Reshaping a minibinder for a putative nucleotidyltransferase

The starting design is a 94-residue minibinder that lays two helices against a putative nucleotidyltransferase from Desulfobacterales, possibly a single domain of that protein.

Target: MLDIFRKNGQKHGQEQEKRKPGSNMGNMDEKIKNYFQHREEVASVYLFGSRAAGRQMAASDVDIAVLLHYKYLASANALQEKYLVELGRILKKDIHPVMMNHAGEILLKQILSKGRRLLVRDSYFDSYFTMIAVSRIADFNYYLKQMQDGMKQKILES

Starting design: DEFEFDDDDDDEDLEILLIMLKIFVKIAGKMPEEDKAFFAKHYLRKGKLLAKRASGKAAKQFRKYLKELIEKHNPPPPVRKLLDEIREIFEKAS

In silico complex, binder last:
Amino acid sequence: MLDIFRKNGQKHGQEQEKRKPGSNMGNMDEKIKNYFQHREEVASVYLFGSRAAGRQMAASDVDIAVLLHYKYLASANALQEKYLVELGRILKKDIHPVMMNHAGEILLKQILSKGRRLLVRDSYFDSYFTMIAVSRIADFNYYLKQMQDGMKQKILES
Amino acid sequence: DEFEFDDDDDDEDLEILLIMLKIFVKIAGKMPEEDKAFFAKHYLRKGKLLAKRASGKAAKQFRKYLKELIEKHNPPPPVRKLLDEIREIFEKAS
Repeated sequence: MLDIFRKNGQKHGQEQEKRKPGSNMGNMDEKIKNYFQHREEVASVYLFGSRAAGRQMAASDVDIAVLLHYKYLASANALQEKYLVELGRILKKDIHPVMMNHAGEILLKQILSKGRRLLVRDSYFDSYFTMIAVSRIADFNYYLKQMQDGMKQKILES
Repeated sequence: DEFEFDDDDDDEDLEILLIMLKIFVKIAGKMPEEDKAFFAKHYLRKGKLLAKRASGKAAKQFRKYLKELIEKHNPPPPVRKLLDEIREIFEKAS
């Protein structure tokens, strides 16, 4: 959760201007960005999982999170299947597309705290959705901690 | 991002609330009024809950950061009112 805000000290997220030109991460990033760049349904795109962290193996799935504008939600399942097939063909890898609009709190936390933005087409909606998601994640973590503390207390009392 | 607190669980929750308020301050000017009202009510509720548990030190730090948000961003009156209400809640809790 807190890691999604660490980019404030980096201008435009432009660290990649010195990144190894032609690295697999940079080349794949550009292909993903180009695929989504002109899709009107897309508000933002994140890379998450092992590839966002740089721990990828050659066979690792490409975990991609897509935030859709609300008026396209009825098409979300069809779009997810489209992205899986088309982007998989472009990258020649197994793609794991996640539609952020339907993601639960655990998955949203993984995307927002451990992932990175590849593309932001609508910065207002991306920020708006992030505000909702962070609030949901915080409430969920609070509930889990209360359950864990209650379990520990029961064990100690038994 | 620059917010620092003691390292108990309450400090993490205060940091999260500050992050959410920082985002809210930045985008509230473009929000529909009903959305602004919803988030203001939600964050006020979170502030009230956290104020019951905050240490005096944590509450003082939190109020300082809220003041800094107001000064840095000069938010419009409805958002400023929310931030001032939250500051007051934490002042009374200390």

The binder's first helix rests mainly on the target's Tyr124, Ser127, Tyr128, Met131 and Val134, and also reaches its N-terminal loop. The second helix shares Tyr128 and Met131 and forms salt bridges with Asp139.

All structures and outcomes here are computed by prediction, not measured. The baseline is the best design so far. Every swap is in the binder, and residues numbered above 100 belong to the target.

Problem: Ile23, in the first helix, lies against Ser127 and Met131. Is I23L predicted to make the binder less effective?

Solution: No, more effective, and it becomes the baseline. Leu23 meets Thr130 and Met131 in a shifted pose, though the binder's Lys46 loses its salt bridge. Leucine branches farther from the backbone, which may suit both the helix and this surface.

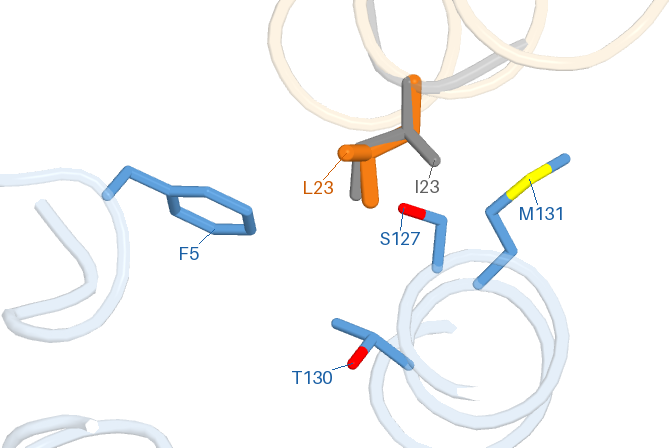
I23L near Thr130 and Met131, with the old binder overlaid on the new pose: old side chain gray, new orange, target residues blue. Only one of the repeated predictions is pictured each time, with dashes for its possible hydrogen bonds; the text follows the consensus of the predictions, so the two can differ.

Problem: How does a variant with F3Y, L23E, I27F and K46F fare in the prediction? Phe3 has no steady partner, Leu23 touches Thr130 and Met131, Ile27 sits among Tyr124, Ser127, Tyr128 and Met131, and Lys46 grazes Ala138.

Solution: Far worse, with no reliable placement on the target. A charge beside Met131 or crowding at position 27 could be responsible, but neither is tested alone.

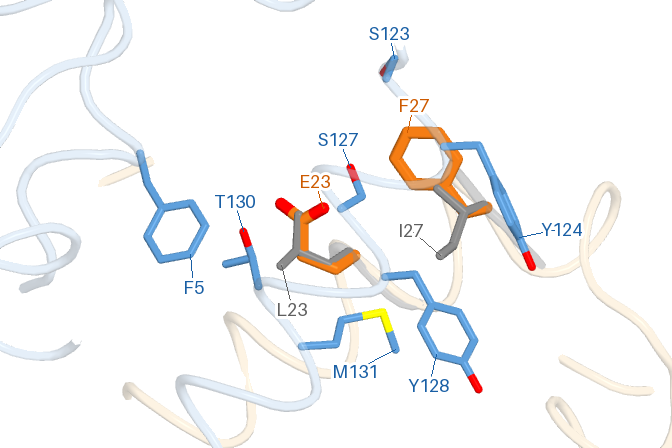
L23E and I27F overlaid on the earlier pose, near Tyr124, Tyr128 and Met131.

Problem: Would adopting L23P, F24V, E34L and H42F improve predicted binding? Leu23 and Phe24 both touch Met131, while in the second helix Glu34 has no regular partner and His42 brushes Tyr143.

Solution: No, it is a large setback, and the pose becomes uncertain. Proline disrupts helices and valine offers less surface than phenylalanine, so either may contribute.

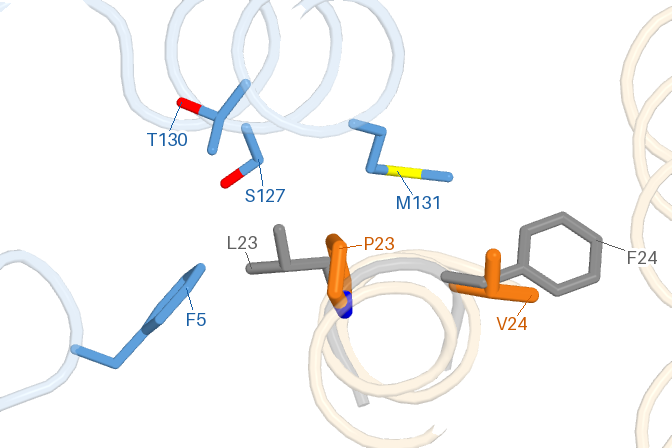
L23P and F24V overlaid on the earlier pose, near Thr130 and Met131.

Problem: Lys30 leans on Tyr124, and Lys46 just reaches Ala138. With K30R and K46R, would predicted binding stay the same?

Solution: No, it would decrease. Arg30 keeps Tyr124 and Arg46 forms a salt bridge with Asp139. As the pose shifts, the binder's Met20 trades Met131 for Ser135 and its Asp35 leaves Tyr128. The contacts give no clear cause for the decline.

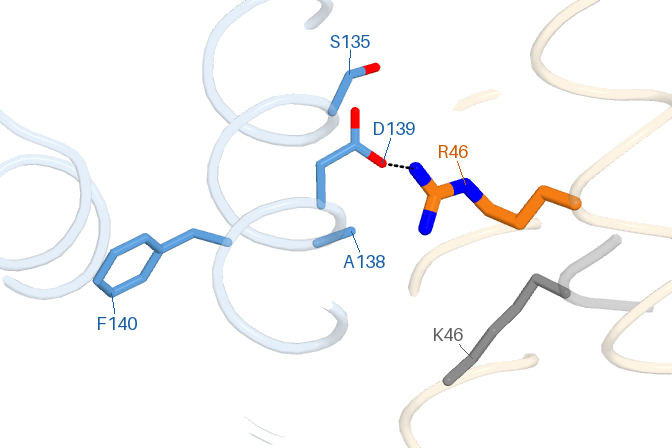
K46R near Ser135, Ala138 and Asp139.

Problem: The binder's Asp1, in its opening loop, has no steady partner, and Phe38 skims Tyr143. Are D1K and F38K expected to make it less effective?

Solution: Yes, less effective. Neither lysine finds a lasting partner, and the binder's Met20 and Asp35 change contacts as in the previous variant. Why is unclear.

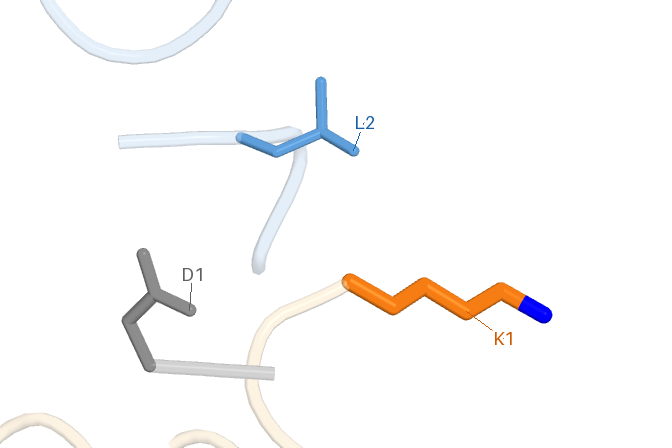
D1K near the target's Leu2, with the old binder overlaid on the new pose.

Problem: Phe24, in the first helix, rests against Met131. How does F24Q compare with the baseline in the prediction?

Solution: It fares far worse and cannot be placed with confidence. This lone swap suggests that the site needs a large nonpolar side chain, to cover the methionine or perhaps to support the binder's fold.

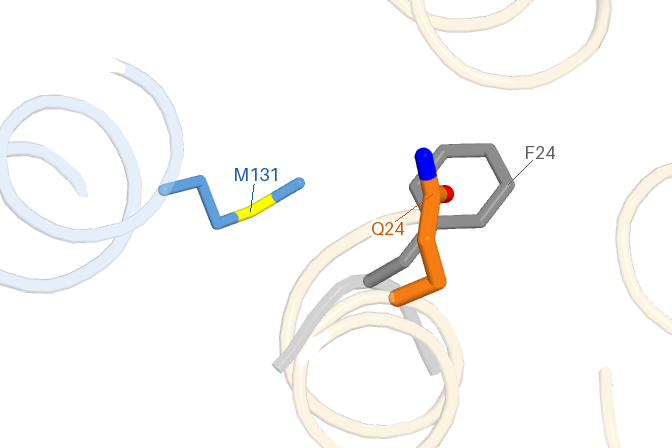
F24Q overlaid on the earlier pose, beside Met131.

Problem: Leu49, in the second helix, makes no steady contact with the target. Would L49R improve predicted binding?

Solution: No, it is a setback. Arg49 and the binder's Lys46 both pair with Asp139, while its Met20 loses Met131 in a shifted pose. Added salt bridges may be worth little where water competes for the charges.

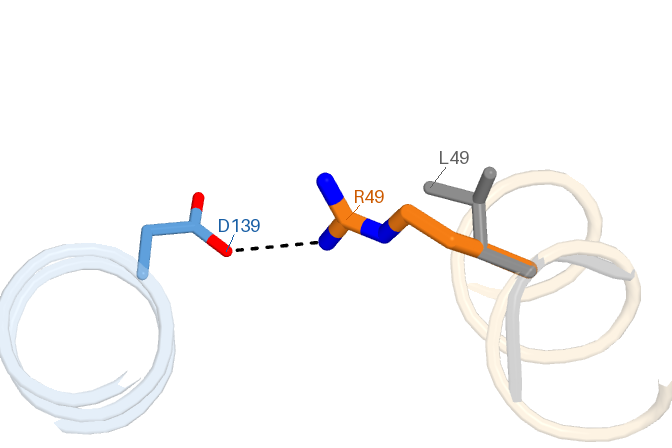
L49R near Asp139, with the old binder overlaid on the new pose.

Problem: Phe39, in the second helix, covers Tyr128, Met131 and Ile132. If F39E were the only difference, would predicted binding hold steady?

Solution: No, it would fall sharply, leaving no dependable pose. Burying a carboxylate against this largely nonpolar patch probably costs too much.

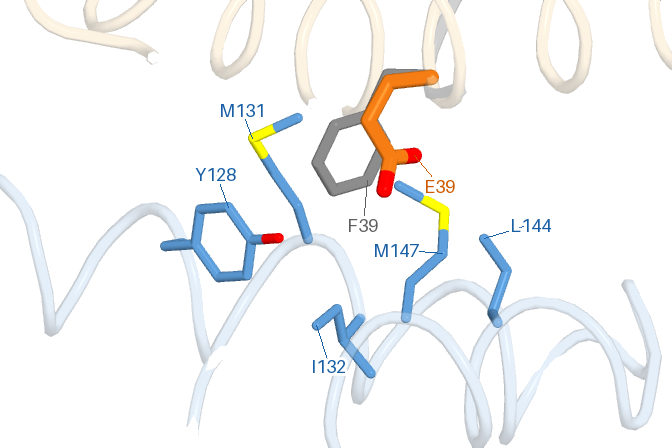
F39E overlaid on the earlier pose, near Tyr128, Met131 and Ile132.

Problem: Are F3I, K26R, I27Y and D35R predicted to weaken binding? Phe3 lacks a steady partner, Lys26 grazes Ser127, Ile27 nestles among Tyr124, Ser127, Tyr128 and Met131, and Asp35 touches Tyr128.

Solution: Yes, greatly, and no trustworthy pose emerges. Position 27 again receives a ring that may be too bulky, although the other swaps could also be to blame.

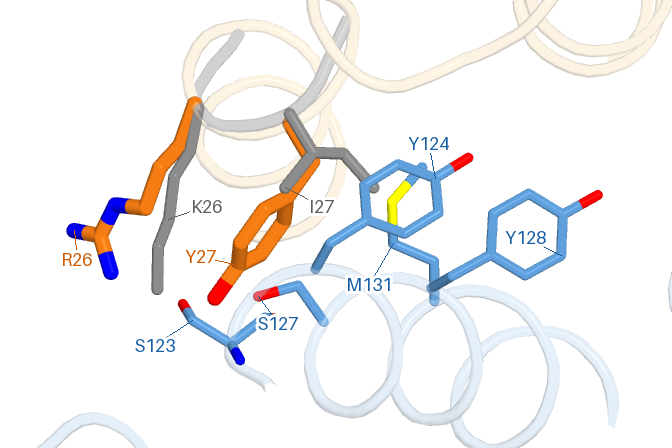
I27Y and K26R overlaid on the earlier pose, near Tyr124, Ser127 and Tyr128.

Problem: How is a variant with E15F, F24T, F38Y and F39Y expected to fare? Glu15 has no regular contact, Phe24 touches Met131, Phe38 brushes Tyr143, and Phe39 covers Tyr128, Met131 and Ile132.

Solution: Far worse, with its placement unresolved. Given the glutamine result, a polar residue at position 24 is a plausible cause, though not an isolated one.

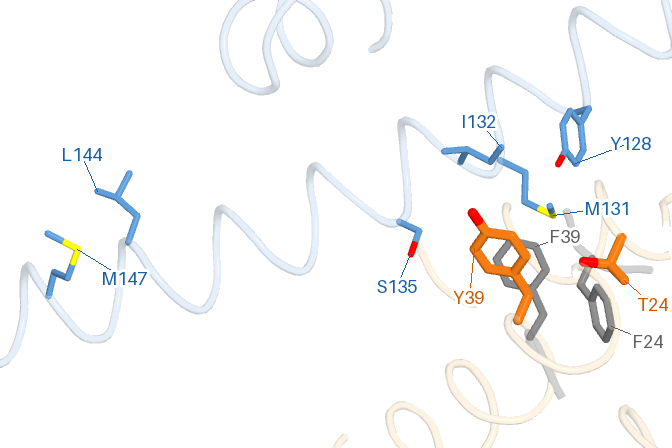
F39Y and F24T near Tyr128, Met131 and Ile132.

Problem: Met20, in the first helix, touches Met131 and Val134. Would taking up M20I improve predicted binding?

Solution: Yes, an improvement, and it is carried forward. Ile20 sits against Val134 and Ser135. The pose shifts, restoring the salt bridge from the binder's Lys46 to Asp139 while its Asp35 stops resting on Tyr128. A compact, stiffer side chain may seat the helix better.

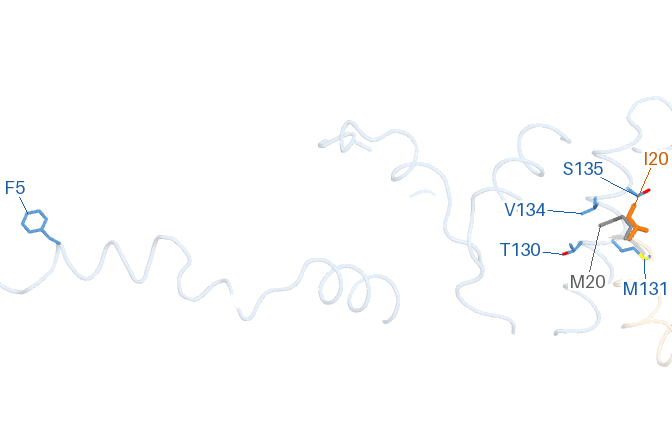
M20I near Met131, Val134 and Ser135.

Problem: Ile16, in the first helix, only grazes Val134 and Ala138, while Phe39 covers Tyr128, Met131 and Ile132. Would I16M with F39L leave predicted binding unchanged?

Solution: No, it would increase, and both swaps join the baseline. Met16 settles onto Val134 and Ala138, whereas Leu39 touches the old patch only lightly. In the shifted pose, the binder's Ile19 gains the target's Phe5 and its Ile20 gains Met131, although its Arg53 nears the like-charged Lys145. Methionine's reach may help, but the credit belongs to the pair.

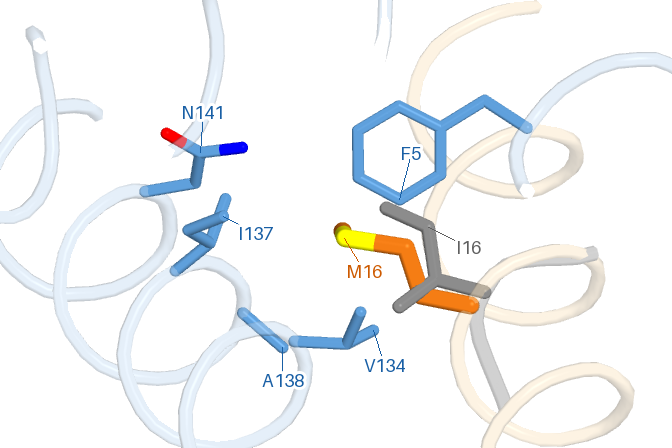
I16M near Val134 and Ala138, with the old binder overlaid on the new pose.

Problem: Met16 contacts Val134 and Ala138, and Leu23 now spans Ser127, Thr130 and Met131. Do M16R and L23I make the binder less effective in the prediction?

Solution: Yes, much less effective. Ile23 keeps the same partners, and Arg16 touches Val134, Ile137 and Ala138 but comes close to the positive Lys109. The binder's Ile19 loses the target's Ile4 and Phe5. Charge repulsion and the reversal of the earlier leucine gain may both matter.

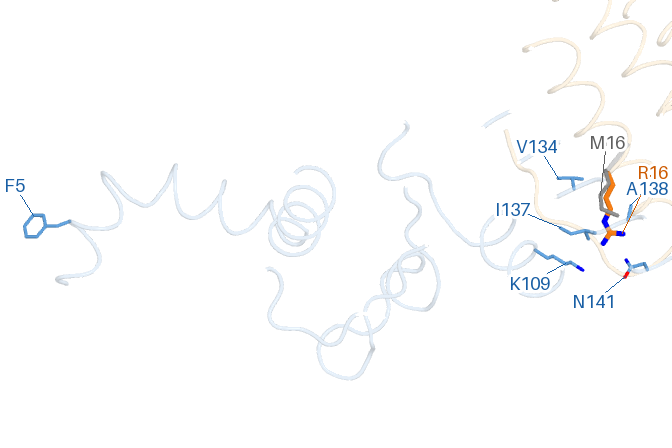
M16R near Lys109, Val134, Ile137 and Ala138.

Problem: Lys46 forms a salt bridge with Asp139. How does K46R by itself fare in the prediction?

Solution: About equally, so the baseline stands. Arg46 keeps the bridge, rests on Ser135 and hydrogen-bonds to its backbone, while the binder's Arg53 moves away from Lys145. Either positive side chain seems to serve.

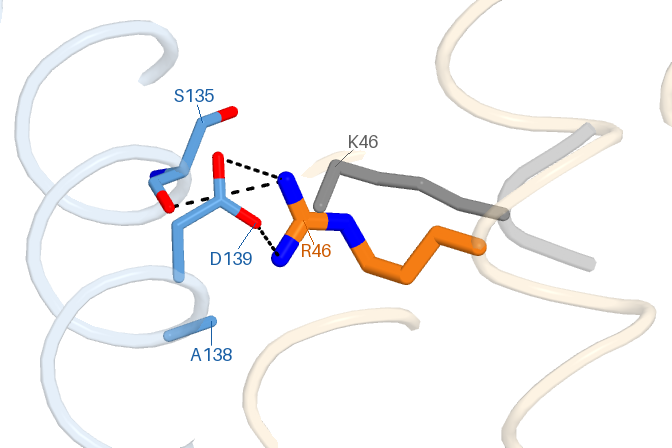
K46R near Ser135, Ala138 and Asp139.

Problem: Would I19Y, K26G, K30F and M31I improve predicted binding? Ile19 touches the target's Ile4 and Phe5, Lys26 hydrogen-bonds to Ser127, Lys30 leans on Tyr124, and Met31, between the helices, meets Tyr128.

Solution: No, it is a major setback. Tyr19 keeps the target's Ile4 but trades Phe5 for Thr130 and Val134. Phe30 stays on Tyr124, adding a backbone hydrogen bond, and Ile31 stays on Tyr128. Gly26 loses Ser127, and the binder's Asp35 loses its hydrogen bond to Tyr128. These losses, or glycine loosening the helix, may explain the drop.

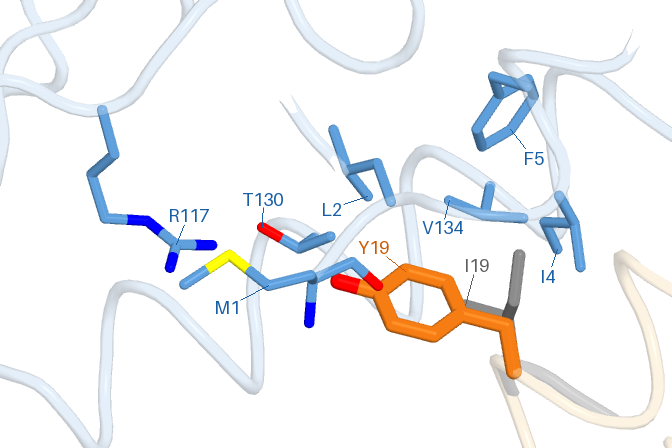
I19Y near Thr130, Val134 and the target's Ile4 and Phe5.

Problem: The binder's Asp1 has no steady partner, Lys30 touches Tyr124, Asp35 hydrogen-bonds to Tyr128, and Lys46 pairs with Asp139. With D1S, K30R, D35E and K46R, would predicted binding remain the same?

Solution: No, it would increase, and all four are kept. Ser1 brushes the target's Lys7, Arg30 retains Tyr124, and Glu35 both bonds to and rests on Tyr128. Arg46 keeps Asp139 and hydrogen-bonds to the backbone and side chain of Ser135, though the binder's Ile20 loses Met131. Glutamate's extra length may help, but no swap can be singled out. The same two arginines lost ground on an earlier baseline, so context appears to matter.

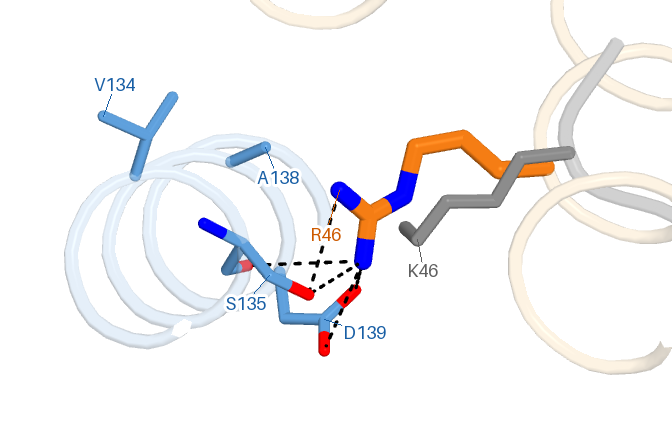
K46R near Val134, Ser135, Ala138 and Asp139.

Problem: Ile27 sits among Tyr124, Ser127, Tyr128 and Met131. Is I27V predicted to make the binder less effective?

Solution: No, it is about equally effective, and the baseline keeps isoleucine. Val27 holds the same partners, although the binder's Arg46 no longer rests on Ser135. The extra carbon of isoleucine appears dispensable.

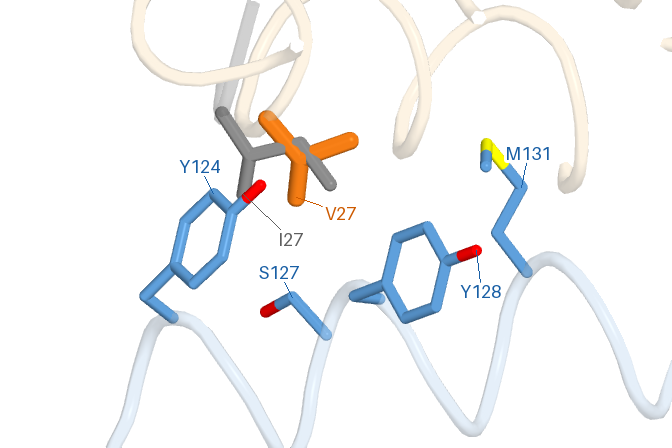
I27V among Tyr124, Ser127, Tyr128 and Met131.

The best design overall carries D1S, I16M, M20I, I23L, K30R, D35E, F39L and K46R. It is predicted to bind far better than the start, with a confidently modelled interface.

Final design: SEFEFDDDDDDEDLEMLLIILKLFVKIAGRMPEEEKAFLAKHYLRRGKLLAKRASGKAAKQFRKYLKELIEKHNPPPPVRKLLDEIREIFEKAS

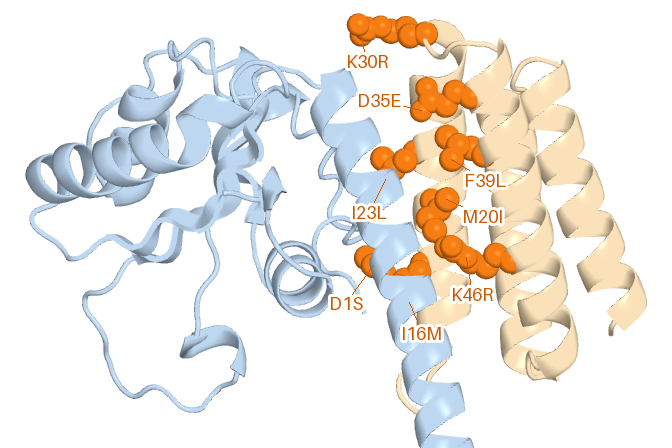
The final complex, with the target pale blue, the binder pale orange and side chains that differ from the start as orange spheres.

For this target, the predictions favor a nonpolar stripe along the binder's first helix. Leu23 and Phe24 cover Met131, Ile20 meets Val134, and isoleucine or valine at position 27 fits beside Tyr124 and Tyr128. Met16 reaches Val134, Ile137 and Ala138, and Ile19 holds the target's N-terminal loop. Position 39 accepts phenylalanine or, alongside Met16, leucine.

Polar contacts line the edges in the final model: the binder's Lys26 with Ser127, Glu35 with Tyr128, Glu12 with Lys109, and Asp13 with Lys145. Lysine or arginine at position 46 suits Asp139.

The predictions argue most clearly against a polar residue at position 24 or a negative charge at 39. With less certainty, because other swaps came along, they disfavor rings at 27, glutamate or proline at 23, and arginine at 16. They give no support to adding a salt bridge for its own sake.